# An antibody Fv against type III pantothenate kinase

The starting design is an antibody Fv, a pair of heavy and light variable domains, with no reliably predicted position on its target, the type III pantothenate kinase (CoaX) of Pseudoalteromonas translucida. All structures and effects described here come from computation, and none from experiment.

Target: MKLLIDVGNTSLKAKLWQNEQVQACDLNNLPWHAITHVIYACVGRSELLNAILAQAAFNSISCFEAKVTKTLGGLTCAYEHFNNLGIDRWLALIASFTLYPNKACIVVDAGTATTIDVLNCDGQHLGGWILPGLDLMTRSLTQNTQRVFDDENTPFTNQLGINTPNGLKNGALVATIGAINQAKPYLNDKNTQIIFAGGYGSLLQQQFKESIFDPMLVIKGLNYWYELDENSNKL

Starting design: VH: EVQLVQSGAEVKKPGSSVKVSCKASGGTFSSYAISWVRQAPGQGLEWMGVIIPIFGTANYAQKFQGRVTITADESTSTAYMELSSLRSEDTAVYYCARDYYDSSGYYLDYWGQGTLVTVSS VL: NFMLTQPHSVSESPGKTVTISCTRSSGSIASNYVQWYQQRPGSAPTTVIYEDNQRPSGVPDRFSGSIDSSSNSASLTISGLKTEDEADYYCQSYDYSNHWVVFGGGTKLTVL

Residues are numbered sequentially along each chain, not by an antibody convention. Each trial makes one or more swaps in the working design, the best so far, and is compared with it.

## The CDR-H3 and CDR-L3 loops

Trial 1 combines heavy Val50Ile with light Tyr96Ser and Trp100Tyr. Our model estimates that these swaps leave binding as poor as before. Adding a carbon in CDR-H2 while trimming aromatic side chains in CDR-L3 still gives no dependable pose, so the starting design stays.

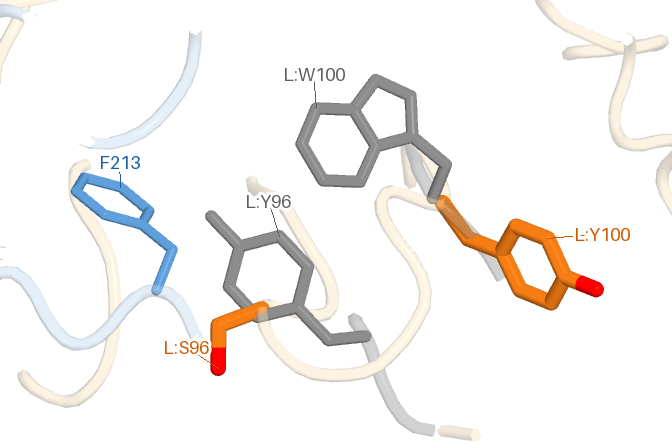
Light Tyr96Ser and Trp100Tyr are shown with target Phe213, the old binder laid onto the new pose, with old side chains gray, new ones orange and target residues blue. Only one of the repeated predictions is pictured each time, with dashes for its possible hydrogen bonds; a bond that most other predictions lack is treated as absent in the text.

Trial 2 joins light Tyr96Ser and Trp100Tyr to heavy Tyr106Trp and Leu108Phe. Once these are in the sequence, affinity is predicted to be far higher. The Fv now takes a definite position, with heavy Trp106 in CDR-H3 resting against target Phe58. The other new residues make no lasting contact with the target. A broad indole suits an exposed phenyl ring, making Trp106 the likeliest contributor, although this trial does not isolate it. All four swaps enter the working design.

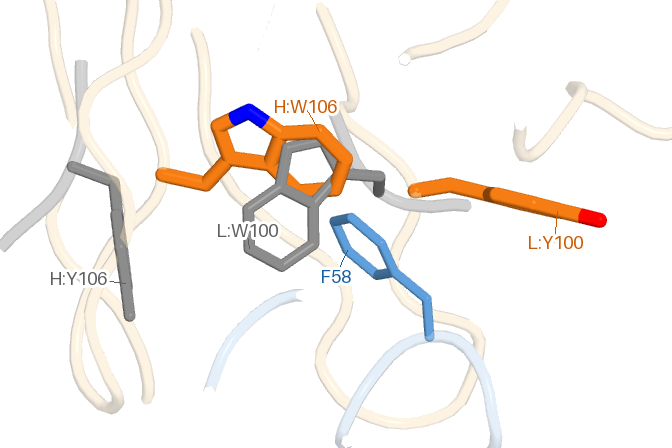
Heavy Tyr106Trp and light Trp100Tyr are shown with target Phe58, the old binder laid onto the new pose.

Trial 3 makes heavy Ser30Ile, Trp106Tyr and Phe108Leu. In this model, they appear to leave the Fv far worse at binding the target. The pose becomes uncertain, and the swaps are dropped. Of the replaced residues, only Trp106 has a steady target partner, Phe58, which suggests that this aromatic pairing matters.

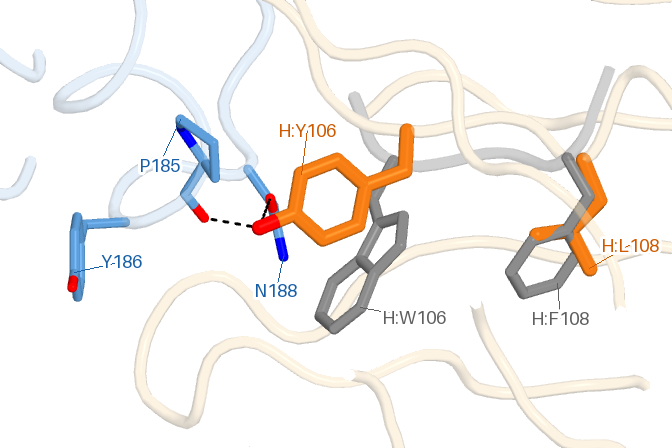
Heavy Trp106Tyr and Phe108Leu appear with target Pro185, Tyr186 and Asn188, the old binder laid onto the new pose.

Trial 4 pairs heavy Tyr100Arg with heavy Trp106Tyr. Our model estimates that the pair greatly diminishes binding. Heavy Tyr100 has no steady target contact to lose, yet the Fv can no longer be placed reliably. Removing the indole from target Phe58 could explain this, as could the new charge in CDR-H3. Neither swap is kept.

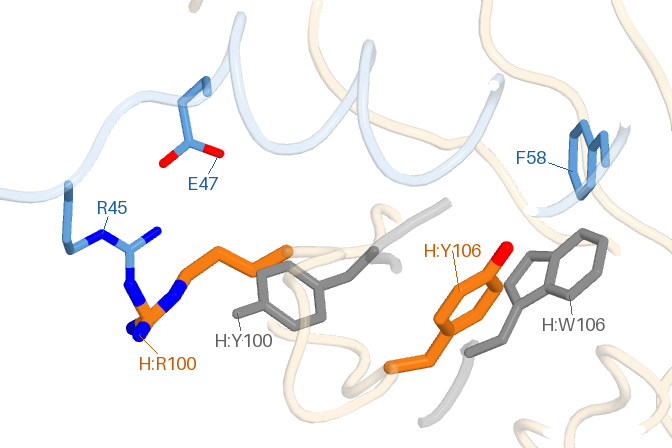
Heavy Trp106Tyr and Tyr100Arg appear with target Arg45, Glu47 and Phe58.

Trial 5 makes heavy Trp106Tyr and Phe108Leu with light His99Trp. With these in place, expected affinity is far lower. In the working design, light His99 hydrogen-bonds to the backbone of target Ala57 and lies against Ala57 and Phe58. A bulkier tryptophan may not fit that arrangement, but heavy Trp106 is removed too, so the cause is unresolved. No clear pose remains, and the working design stands.

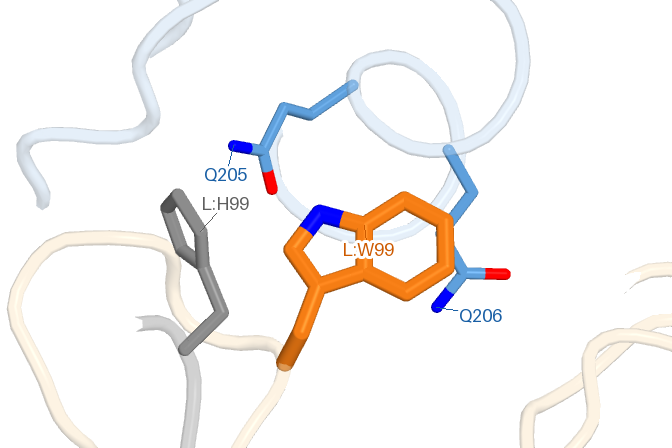
Light His99Trp is shown with target Gln205 and Gln206, the old binder laid onto the new pose.

## CDR-H1 alongside CDR-H3

Trial 6 makes heavy Tyr32Arg alone. In this model, the swap appears to make the Fv a better binder. The tyrosine simply leans on target Glu47, whereas the arginine forms a salt bridge with it. Pairing a positive guanidinium with this helical carboxylate plausibly explains the gain, and heavy Asn59 also acquires a hydrogen bond to target Gln55. Arg32 is carried forward.

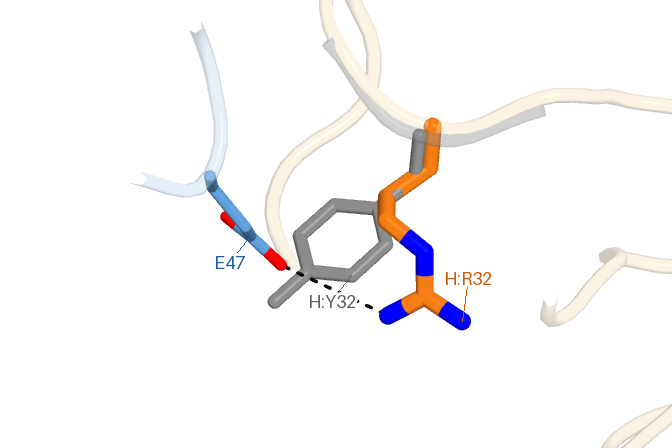
Heavy Tyr32Arg is shown with target Glu47.

Trial 7 makes heavy Ser31Thr and Trp106Phe. Our model estimates that binding hardly changes. Ser31 only grazes target Glu47 and Ala51, while threonine, with its extra methyl, settles against target Leu48 and Ala51. Phe106 still meets target Phe58, so another hydrophobic ring seems able to serve here. Light His99 gains packing and a hydrogen bond with target Ser60, but heavy Tyr101 loses contact with target Phe58. These changes may cancel, and the swaps are not adopted.

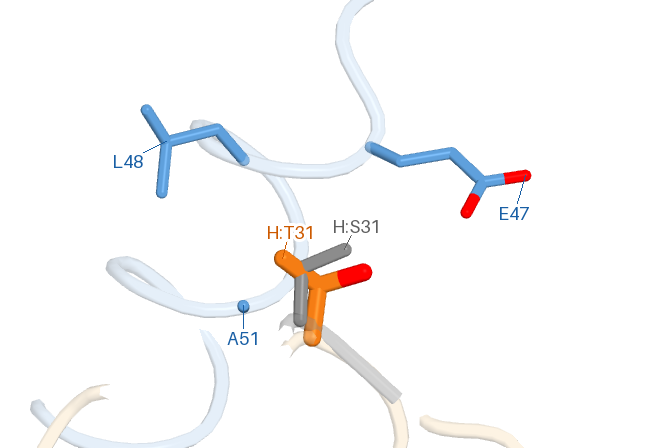
Heavy Ser31Thr is shown with target Glu47, Leu48 and Ala51.

Trial 8 makes heavy Ser103Arg. Once it is in the sequence, predicted affinity is lower. The serine has no steady partner, whereas the arginine forms a salt bridge with target Glu65, hydrogen-bonds to target Tyr40 and touches target Leu53. Heavy Tyr101 also changes partners on the target, gaining contact with Asn50 and hydrogen bonds to the Asn50 and Ala51 backbone while leaving Ala57 and Phe58. Heavy Asn59 loses its bond to target Gln55. The new polar contacts apparently fail to repay these losses, so Ser103 stays.

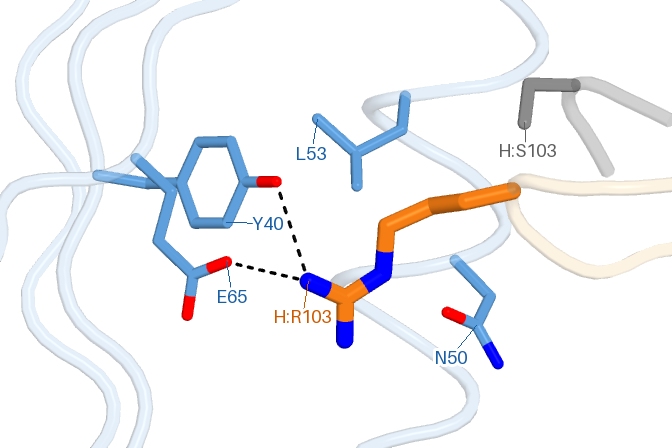
Heavy Ser103Arg appears with target Tyr40, Asn50, Leu53 and Glu65.

Trial 9 makes heavy Ser31Thr, Ala33Val and Trp106Phe. The modelled Fv appears far worse at binding. It has no trustworthy pose, and the swaps are discarded. Only Ala33Val separates it from trial 7, which implicates the valine in this combination. Ala33 makes no steady target contact, so the branched side chain may act indirectly by crowding neighbouring loops.

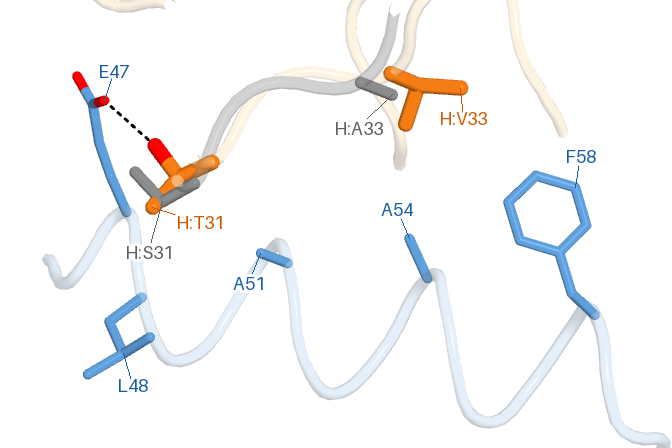
Heavy Ser31Thr and Ala33Val appear with target Glu47, Leu48, Ala51, Ala54 and Phe58.

Trial 10 makes heavy Arg32Tyr, Ser103Arg and Trp106Tyr. Our model estimates that they sharply diminish binding. The salt bridge to target Glu47 and the indole on target Phe58 are removed together, and no dependable pose remains. The share of each swap is unknown, and none is kept.

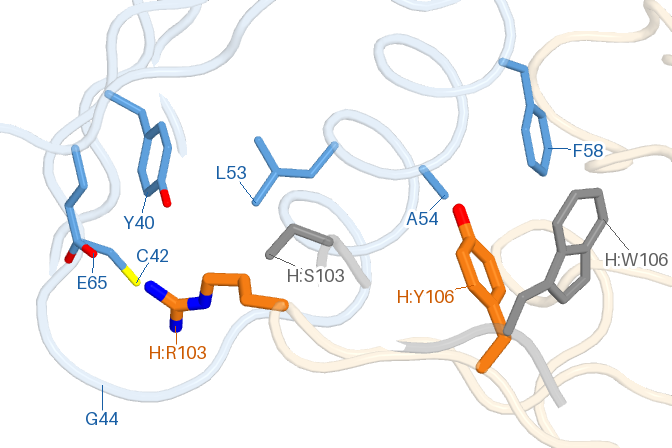
Heavy Ser103Arg and Trp106Tyr appear with target residues including Tyr40, Leu53, Phe58 and Glu65, the old binder laid onto the new pose.

Trial 11 makes heavy Arg32Tyr, Ser103Trp and Trp106Tyr. With these in the sequence, computed affinity is far lower. The pose is again unresolved, so a large aromatic at heavy position 103 does not seem to compensate for losing Arg32 and Trp106 either. The working design is unchanged.

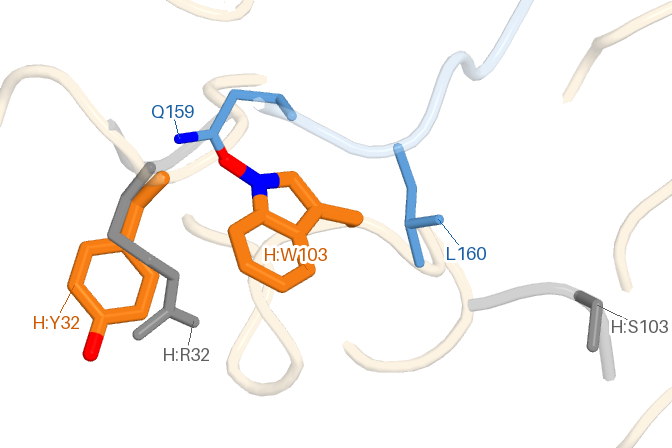
Heavy Ser103Trp and Arg32Tyr appear with target Gln159 and Leu160, the old binder laid onto the new pose.

## The heavy loops along the target helix

Trial 12 makes heavy Tyr101Ile. In this model, the swap appears to leave the Fv better at binding. The tyrosine spans target Ala54, Ala57 and Phe58, while the isoleucine touches only Ala54. Elsewhere, however, heavy Ser31 gains contact with target Leu48, heavy Ile54 meets target Leu27, and heavy Thr57 replaces heavy Asn59 in hydrogen-bonding to target Gln55. A more compact hydrophobic side chain may let the neighbouring loops seat better. Ile101 joins the working design.

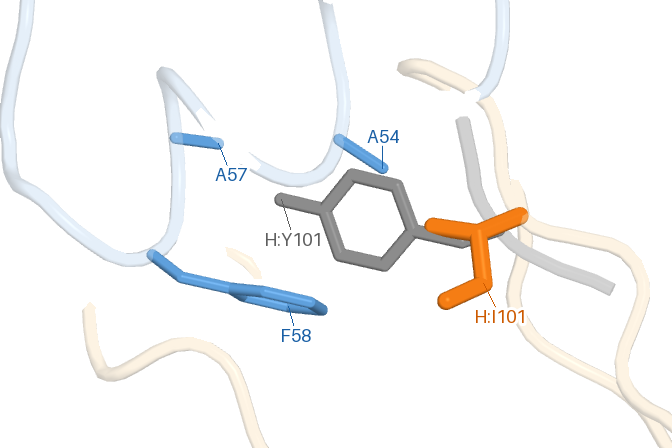
Heavy Tyr101Ile is shown with target Ala54, Ala57 and Phe58.

Trial 13 makes heavy Ala33Val, Ile101Tyr and Trp106Phe. Our model estimates a large loss of binding. The Fv lacks a reliable position, as it does with Val33 in trial 9. The valine is again suspect, but the side chains facing target Ala54 and Phe58 change too. All three swaps are set aside.

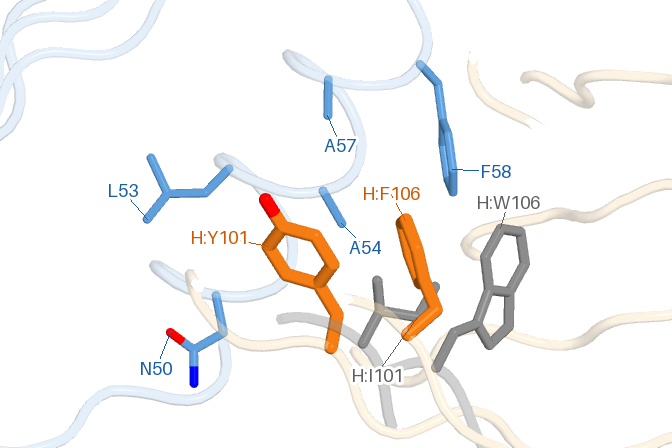
Heavy Ile101Tyr and Trp106Phe appear with target Asn50, Leu53, Ala54, Ala57 and Phe58.

Trial 14 makes heavy Arg32Tyr alone. Once the tyrosine is back, affinity is expected to be far lower. Arg32 both lies against target Glu47 and pairs with its charge, and without it the pose becomes uncertain even with heavy Trp106 present. Tyr32 does allow a pose in trial 2, so reliance on the salt bridge seems greater alongside heavy Ile101. Arg32 is retained.

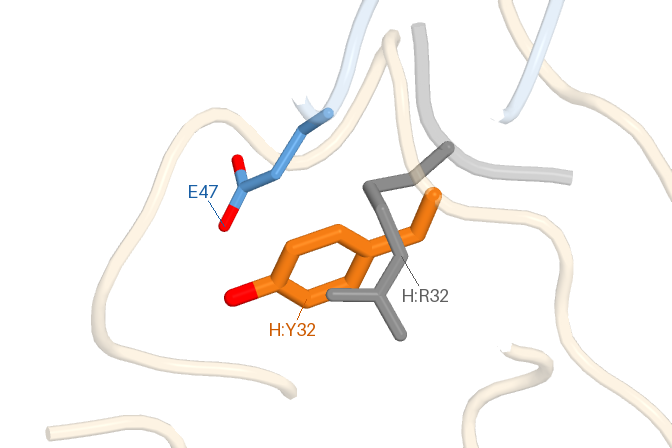
Heavy Arg32Tyr is shown with target Glu47.

Trial 15 makes heavy Val50Met and Ile101Val. In this model, they appear to make the Fv a far poorer binder. Met50 still contacts target Phe58 and Val101 still contacts target Ala54, but heavy Thr57 loses its hydrogen bond to target Gln55. The contacts do not fully explain so large a drop or show which swap causes it. Neither is kept.

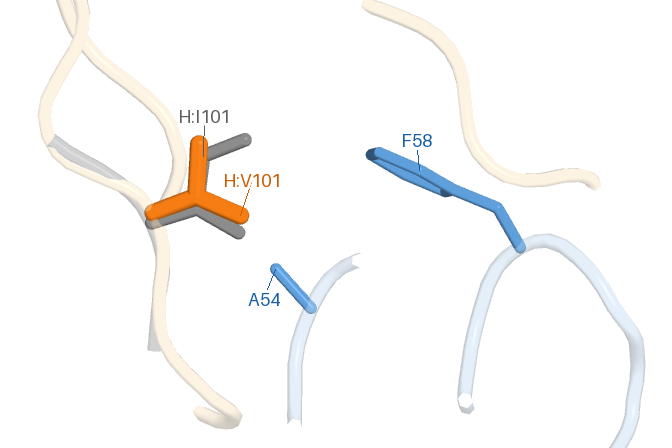
Heavy Ile101Val is shown with target Ala54 and Phe58.

## The whole interface

The best design overall comes from trial 12. It carries heavy Tyr32Arg, Tyr101Ile, Tyr106Trp and Leu108Phe, with light Tyr96Ser and Trp100Tyr. Its predicted binding is far better than that of the starting design, though the interface is modelled with only moderate confidence.

Final design: VH: EVQLVQSGAEVKKPGSSVKVSCKASGGTFSSRAISWVRQAPGQGLEWMGVIIPIFGTANYAQKFQGRVTITADESTSTAYMELSSLRSEDTAVYYCARDYIDSSGWYFDYWGQGTLVTVSS VL: NFMLTQPHSVSESPGKTVTISCTRSSGSIASNYVQWYQQRPGSAPTTVIYEDNQRPSGVPDRFSGSIDSSSNSASLTISGLKTEDEADYYCQSYDSSNHYVVFGGGTKLTVL

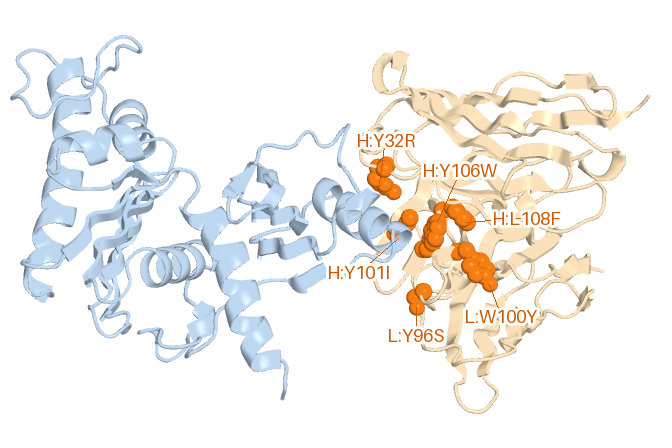
The final complex is shown with the target pale blue, the binder pale orange and side chains that differ from the start as orange spheres.

The predictions favor a binder that covers the target's helical surface from Glu47 to Phe58. At one end, Glu47 takes a positive partner, heavy Arg32, and a hydrogen bond from heavy Ser31. At the other, Phe58 is surrounded by heavy Val50, Asn59 and Trp106 and by light His99. Heavy position 106 appears to want a hydrophobic ring, tryptophan or, in one combination, phenylalanine. Between the ends, target Ala54 is best matched by a compact isoleucine at heavy position 101.

Other contacts come from residues that no trial varies. Heavy Ile52 and Phe55 lay hydrophobic side chains around target Ala51 and Gln55, with Phe55 also reaching target Leu30, Trp32 and Ile52. Heavy Thr57 hydrogen-bonds to target Gln55, while heavy Glu74 and the backbone of heavy Ile54 do so to Asn28 in a target loop.

The predictions disfavor tyrosine at heavy position 32, valine at heavy 33, arginine at heavy 103, and heavy Met50 combined with Val101. Every design with heavy Tyr106 also lacks a reliable pose, although that swap is never tested alone. Added contacts seem to help only when the packing and hydrogen bonding along the target helix are largely preserved.